Client: The target is a type II toxin-antitoxin system HicA family toxin from Bacteria candidate phyla.
Target sequence: MPKLNPVSRKELMRKLKAFGFAGPFSGGNHPYFENNSERIFIPNPHGRDIGIPILKQMLKQLRISRDRFLKL
Starting nanobody, numbered sequentially: QVQLVETGGGLVQTGGSLRLSCKASGRTFSIIYMGWFRQAPGKERDFVAKINTKGDSITYADSVKGRFTISRDNASNMVYLLMNNLKPEDTAVYYCAAETEFKFGGIVIMKHDYWGQGTQVTVSS

Predicted structure:
């Protein structure tokens, strides 16, 4: 089973674009990305990577498989 | 996952009234707005009304203000559209819709693609 690792904010943004989200757009304290059905606001970036539990929940809500996320 | 089922459509004469109902089921705790859209034949789906979970933010399309009333019952996960003084131009399929929000670890995901199957409203002259 491929394993998730923490990702940087920059890498998450790159992958969201690869998944078809437009962005980043200004959203107060957080940039956001959107498609026709969804909008996602990224956590406050104090330079920390996005951890595995948060990534798992994000992938679940966006209906993106772990394998697809890792591949792109 | 949220499922929406509309009821209450039918045939009425001009000046008549109908009340549409929408039952939400599934992960309903994530719902932040529910509302109604309508689609007349050959036209795009148009906004009608929406109401937030607390019931203190309500928006109507200009064409229905003063005639339609949206309300909700959170205990039953129901949203209602009371349509008074109906006109032939109100004839359409009426769709219930939901907007959801998920917050976790500072991330917020909003979704606005939950729709019911629609219920026909026909207003005869």
């Amino acid at each position: 089973m491929p394993k998730l690792n923490p990702v940087s904010r920059k890498e998450l943004m790159r992958k969201l674009k690869a998944f078809g989200f437009a962005g980043p757009f200004s959203g107060g304290n957080h940039p956001y990305f959107e498609n026709n059905s969804e909008r996602i606001f990224i956590p406050n970036p104090h330079g920390r990577d996005i951890g595995i539990p948060i990534l798992k929940q994000m992938l679940k809500q966006l209906r993106i498989s772990r394998d697809r996320f890792l591949k792109l | 996952q949220v499922q929406l089922v509309e009821t209450g459509g039918g045939l009425v004469q001009t000046g008549g009234s109908l009340r549409l109902s929408c039952k939400a089921s599934g992960r309903t705790f994530s719902i932040i707005y529910m509302g109604w859209f309508r689609q007349a034949p050959g036209k795009e789906r148009d906004f009608v009304a929406k109401i937030n979970t607390k019931g203190d933010s309500i928006t109507y399309a200009d064409s229905v203000k003063g005639r339609f009333t949206i309300s909700r019952d959170n205990a039953s996960n129901m949203v209602y559209l009371l349509m008074n003084n109906l006109k032939p131009e109100d004839t359409a399929v009426y769709y219930c819709a939901a907007e959801t929000e998920f917050k976790f670890g500072g991330i917020v995901i909003m979704k606005h693609d939950y729709w019911g199957q629609g219920t026909q409203v026909t207003v005869s002259s």

Consultant: All structures and binding outcomes here are computed rather than measured.

Client: The first round changes the binder's Arg27 to Lys, Phe102 to Val and Asp113 to Ile. What happens?

Consultant: Predicted affinity falls sharply. Originally, Arg27 in CDR1 lies near the target's similarly charged Lys60, while in CDR3 Phe102 rests against target Gln61 and Asp113 against Ser37. The variant has no reliable modelled position, so its contacts cannot tell us which substitution matters.

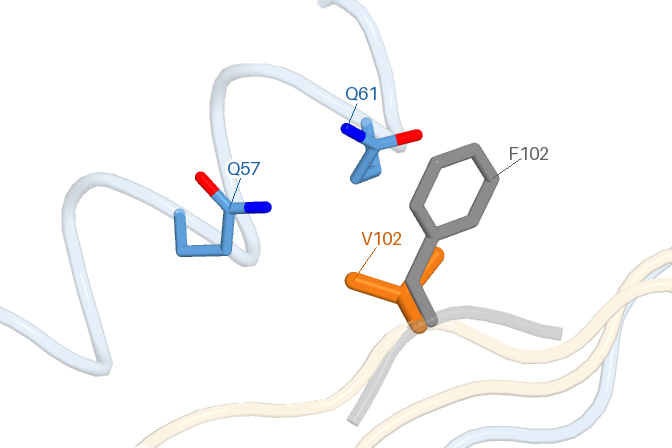
Phe102 to Val near Gln57 and Gln61, with the old side chain gray, the new one orange and target residues blue. Only one of the repeated predictions is pictured each time, with dashes for its possible hydrogen bonds; a bond that most other predictions lack is treated as absent in the text.

Client: What about Arg27 to Leu, Phe102 to Trp and Asp113 to Thr?

Consultant: That comes out far behind in the prediction, again without a dependable placement. Leucine removes the positive charge near target Lys60, but any benefit is hidden by the accompanying changes. The starting design remains the parent sequence.

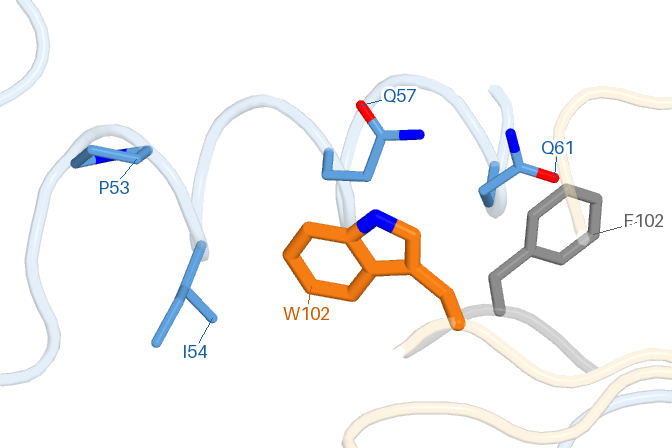
Phe102 to Trp, with target Pro53, Ile54, Gln57 and Gln61.

Client: And Phe102 to Leu alone?

Consultant: Predicted affinity is about level, so Phe102 stays. Leucine lies against target Gln61 just as phenylalanine does, suggesting that this contact needs no aromatic ring. Elsewhere, binder Met110 gains contact with target Arg39, and binder Lys111 loses its salt bridge to Glu38.

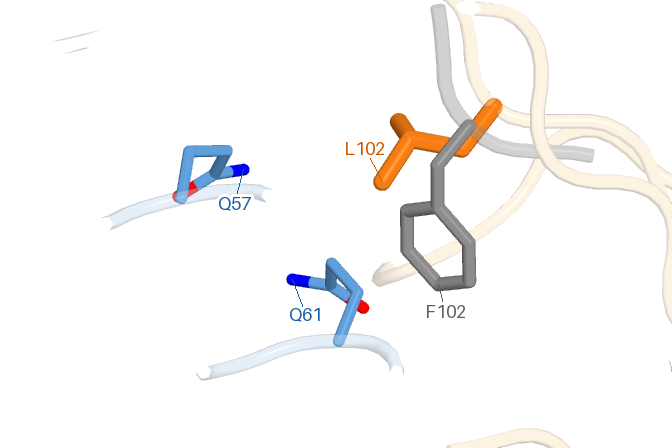
Phe102 to Leu beside target Gln57 and Gln61.

Client: How do Arg27 to Tyr, Val108 to Asp and His112 to Thr fare?

Consultant: They bring a steep fall in predicted affinity, with no credible bound arrangement. In the parent sequence, CDR3's Val108 pairs backbones with target Phe41 and touches its side chain, while His112 hydrogen-bonds to the backbone of target Asn36 and Ser37. A charged aspartate may suit that phenylalanine poorly, though this round cannot separate the three.

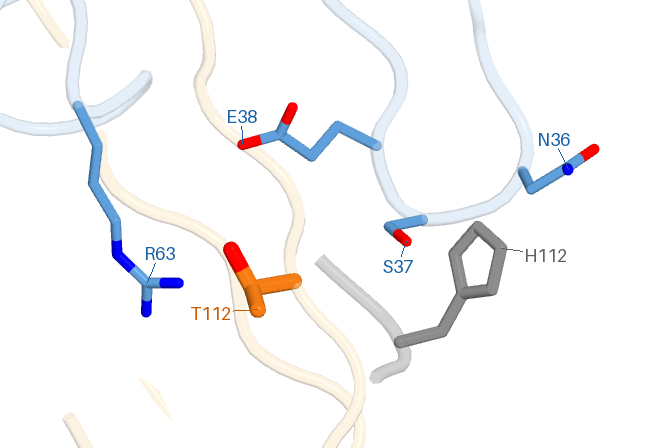
His112 to Thr in superimposed designs, with target Asn36, Ser37, Glu38 and Arg63.

Client: What does Gly106 to Leu do?

Consultant: Predicted affinity falls, and glycine stays. This CDR3 glycine only grazes target Phe41 and Pro43. Leucine settles against Pro43, but binder Phe104 loses contact with Ile54 and Met58 on a target helix. I infer that the new contact comes at the expense of the loop's fit nearby.

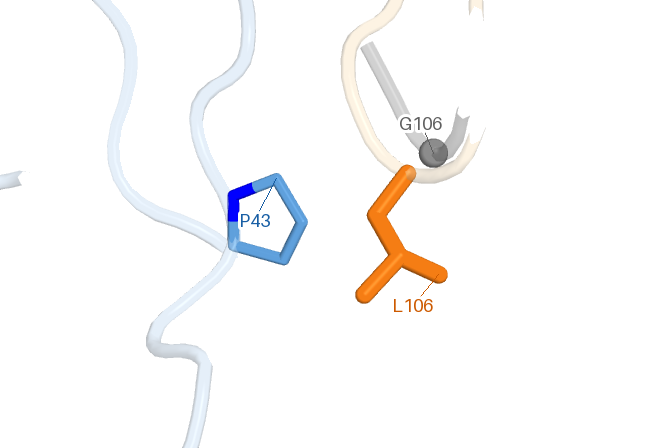
Gly106 to Leu next to target Pro43.

Client: Suppose we combine Phe102 to Arg, Gly106 to Asn and Met110 to Glu.

Consultant: The combination comes out ahead in the prediction and becomes the parent sequence. Arg102 hydrogen-bonds to target Gln61, which phenylalanine merely touched. Asn106 meets target Pro43 and hydrogen-bonds to Arg9. Glu110 keeps methionine's backbone pairing with target Arg39, adding a salt bridge to it and contact with Phe41.

Binder Ile107 also trades target Ile40 for Ile42 and Met58, while binder Phe104 loses Ile54 and Lys111 loses a hydrogen bond to Gln61's backbone. Each new side chain finds a polar partner, which plausibly helps, but the credit belongs to the group.

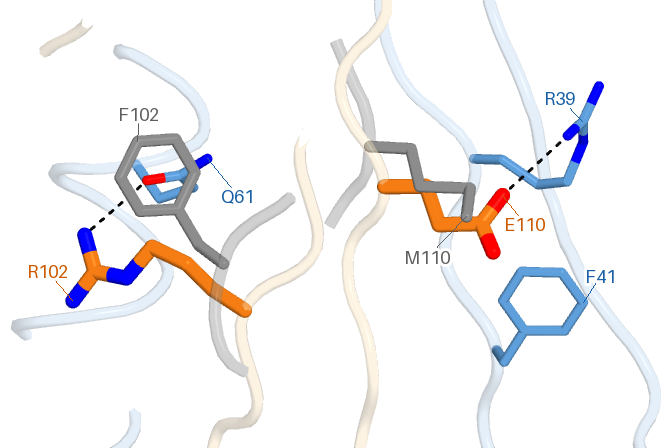
Met110 to Glu and Phe102 to Arg, with target Arg39, Phe41 and Gln61.

Client: From there, what about Arg102 to Trp, Val108 to Ile and His112 to Tyr?

Consultant: Predicted affinity falls a long way. Trp102 touches target Gln61 without arginine's hydrogen bond, and binder Asp113 loses its hydrogen bond to Ser37. Yet Ile108 preserves valine's contacts, and Tyr112 keeps the pairing with target Ser37 while touching Arg39 and hydrogen-bonding to Glu34. The lost bonds may contribute, but the contacts hardly explain so large a drop.

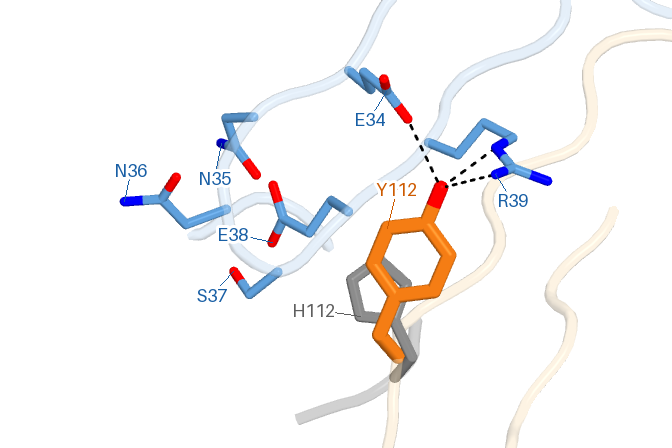
His112 to Tyr, with the target stretch from Glu34 to Arg39.

Client: And Arg102 to Tyr by itself?

Consultant: It finishes far behind in the prediction, so Arg102 stays. Its hydrogen bond to target Gln61 gives way to a complex that cannot be modelled with confidence. This parent sequence may prefer arginine's flexibility or charge, although phenylalanine's presence in the starting design argues against a general ban on rings.

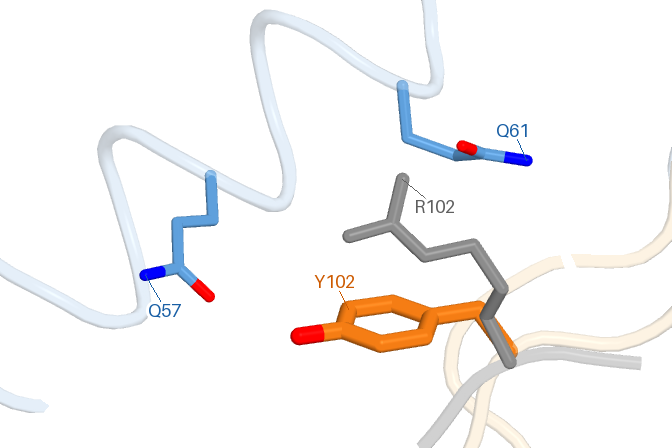
Arg102 to Tyr in superimposed designs, near target Gln57 and Gln61.

Client: Next are Gly105 to Val, Asn106 to Ile and Ile107 to Thr, all in CDR3.

Consultant: Predicted affinity falls heavily, and the binder's placement is uncertain. In the parent sequence, Gly105 skims target Ile54, Asn106 bonds to Arg9, and Ile107 nestles among Ile42, Ile50 and Met58. Valine could restrict the loop, isoleucine lacks asparagine's amide, and threonine brings a hydroxyl to a greasy patch. Any of these might be responsible.

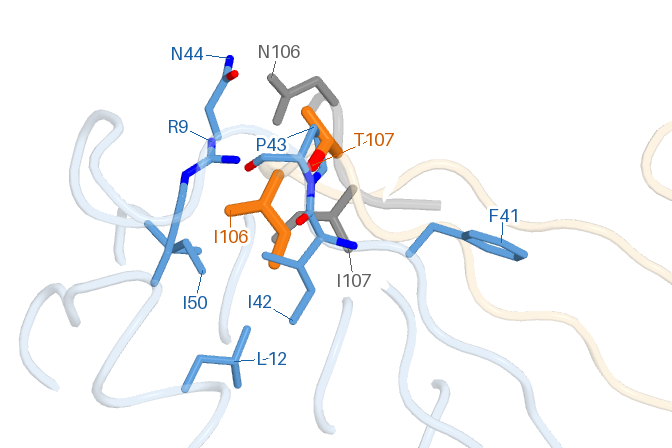
Ile107 to Thr and Asn106 to Ile in superimposed designs, with target residues including Arg9, Ile42, Pro43 and Ile50.

Client: How about Arg102 to Tyr, Asn106 to Tyr and Ile107 to Ser?

Consultant: This set also lands far behind in the prediction, with no trustworthy complex to inspect. Small, polar serine seems a poor replacement for Ile107 against the target's hydrophobic patch. However, Tyr102 alone already causes a large predicted loss, so we learn little about the other two.

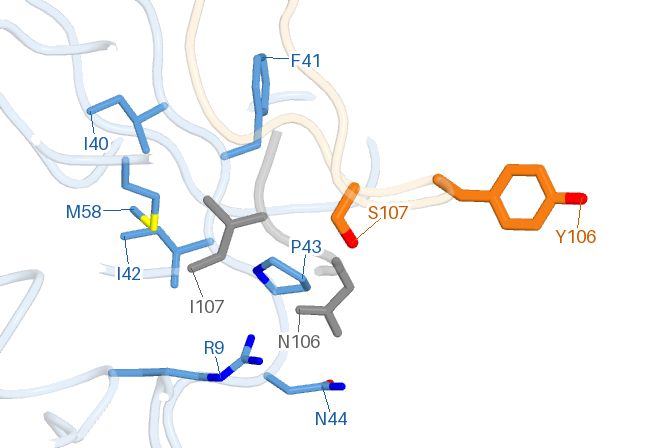
Ile107 to Ser and Asn106 to Tyr in superimposed designs, with target residues including Arg9, Ile42, Pro43 and Met58.

Client: What happens with only Val108 to Ile?

Consultant: Predicted affinity holds roughly steady, and valine stays. Both residues pair backbones with target Phe41 and lean on it, so the extra carbon seems tolerated without adding anything. That points to Trp102 or Tyr112 as the likelier source of the earlier drop involving Ile108.

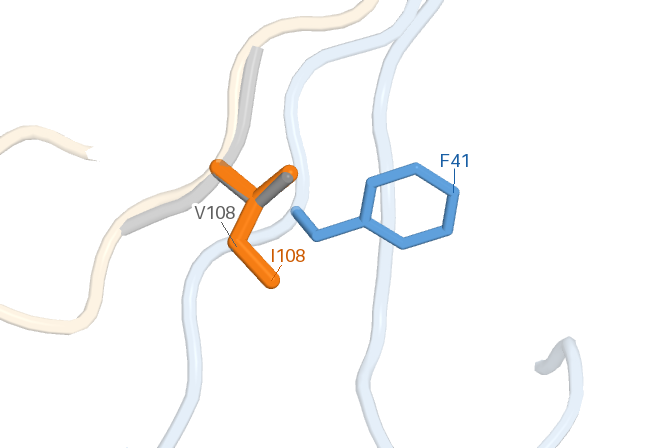
Val108 to Ile beside target Phe41.

Client: Now take Glu110 to Leu, His112 to Phe and Asp113 to Glu.

Consultant: Predicted affinity rises, and all three enter the parent sequence. Leu110 gives up the salt bridge to target Arg39 but keeps the backbone pairing, lying against both Arg39 and Phe41. Phe112 retains histidine's backbone bond and contact with target Ser37. Glu113 leaves Ser37, where aspartate hydrogen-bonded, and just brushes target Gln61.

In the binder's framework, Arg45 gains a backbone hydrogen bond to target Asn36, while CDR2's Lys50 comes near the like-charged Arg39. The salt bridge is evidently dispensable here. Nonpolar cover over the paired strands may compensate, though no substitution is isolated.

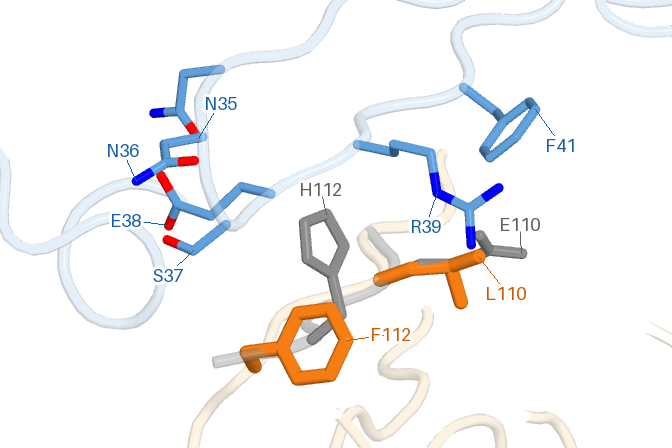
Glu110 to Leu and His112 to Phe, with target Asn35 through Arg39 and Phe41.

Client: What follows from Phe104 to Leu, Asn106 to Gly and Phe112 to His?

Consultant: There is a large fall in predicted affinity. The binder shifts on the target. Leu104 keeps phenylalanine's contacts with target Gln57 and Met58 but exchanges Gln61 for Ile54. Gly106 loses asparagine's hold on target Pro43, and binder Arg45 loses its bond to Asn36. His112 gains a hydrogen bond to target Glu38, but the new contacts apparently do not make up for the disturbed fit.

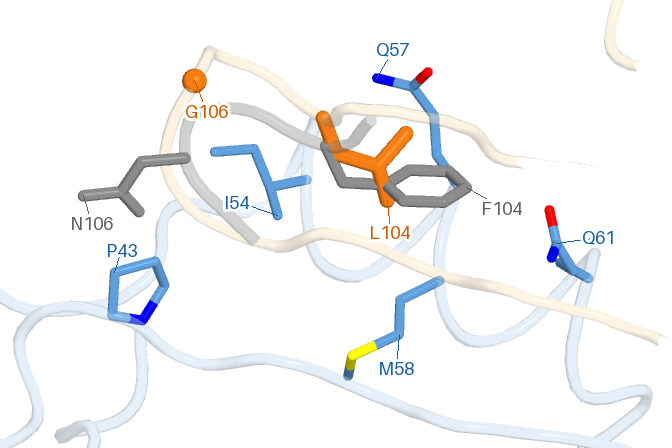
Phe104 to Leu and Asn106 to Gly, with target Pro43, Ile54, Gln57, Met58 and Gln61.

Client: And Arg102 to Glu, Ile107 to Val and Leu110 to Trp?

Consultant: The prediction puts that far behind, without a convincing docked structure. It reverses the binder's charge beside target Gln61, shortens the side chain reaching target Ile42, Ile50 and Met58, and adds bulk by Arg39 and Phe41. Each is a possible cause.

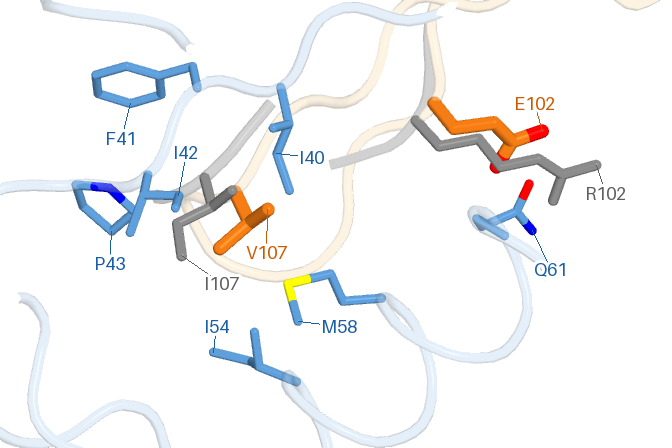
Ile107 to Val and Arg102 to Glu, with target residues including Ile42, Met58 and Gln61.

Client: What about Thr28 to Asp, in CDR1?

Consultant: It comes out ahead in the prediction and joins the parent sequence. Neither residue makes lasting contact with the target. Binder Glu113 gains a hydrogen bond to target Gln61 as Arg102 loses one. Added negative charge might suit this lysine- and arginine-rich target at a distance, but direct contacts do not explain the gain.

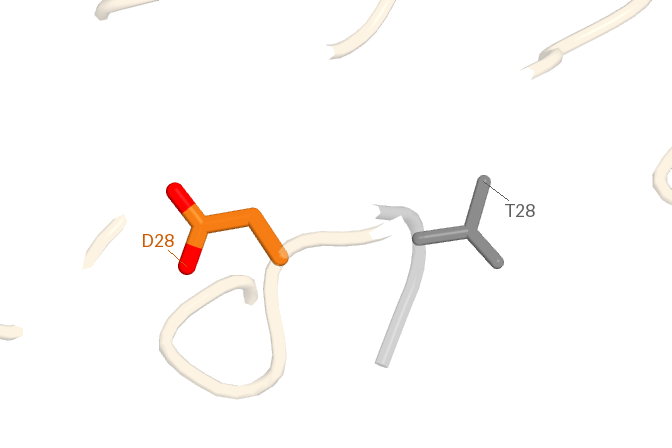
Thr28 to Asp in superimposed designs, with no target residue close enough to draw.

Client: How do Asn106 to Trp, Val108 to Leu and Leu110 to Gln compare?

Consultant: Predicted affinity falls, so none is kept. Trp106 spreads across target Arg9, Ile42, Pro43 and Ile50 but lacks asparagine's hydrogen bond to Arg9. Leu108 and Gln110 preserve their predecessors' backbone pairing and contact with target Phe41. Elsewhere, binder Arg45 loses its bond to Asn36, Ile109 loses Met58, and Phe112 no longer rests on Ser37. As with Leu106, local bulk may unsettle the rest of the loop.

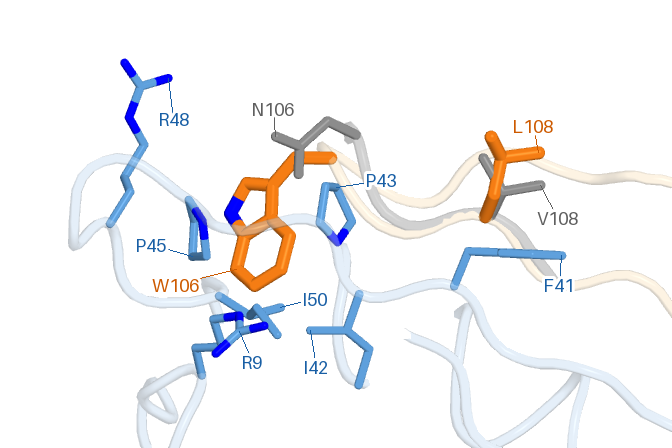
Asn106 to Trp and Val108 to Leu, with target residues including Arg9, Phe41, Ile42, Pro43 and Ile50.

Client: Which design is best overall?

Consultant: The one carrying Thr28 to Asp, Phe102 to Arg, Gly106 to Asn, Met110 to Leu, His112 to Phe and Asp113 to Glu. It comes out far ahead of the start in the prediction, with a confidently modelled interface.
Final sequence: QVQLVETGGGLVQTGGSLRLSCKASGRDFSIIYMGWFRQAPGKERDFVAKINTKGDSITYADSVKGRFTISRDNASNMVYLLMNNLKPEDTAVYYCAAETERKFGNIVILKFEYWGQGTQVTVSS

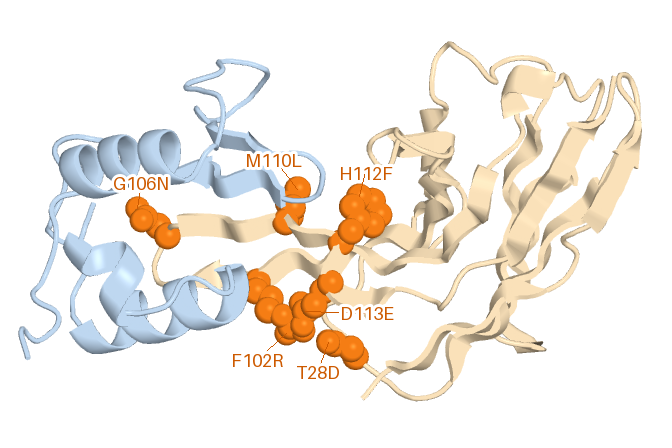
The final complex, with the target pale blue, the binder pale orange and side chains that differ from the start as orange spheres.

Client: So what does this target want from a binder?

Consultant: The predictions favor a CDR3 that runs alongside the target's strand, with binder positions 108, 110 and 112 pairing backbones with Phe41, Arg39 and Ser37. Valine or isoleucine suits 108, and leucine at 110 and phenylalanine at 112 do well as part of a group. Hydrophobic side chains fill out the interface: binder Phe104 against target Gln57, Met58 and Gln61, Ile107 against Ile42, Ile50 and Met58, and Ile109 against Ile40, Met58 and Leu62.

Around these, the predictions favor polar partners: binder Asn106 for target Arg9, Lys111 for Glu38, and Glu113 for Gln61, along with Arg102 and the more distant Asp28. They argue against tyrosine replacing Arg102 and against leucine at 106. More tentatively, since the evidence comes from combined substitutions, they discourage other large hydrophobic residues at 106, smaller or polar ones at 107, and a negative charge at 108.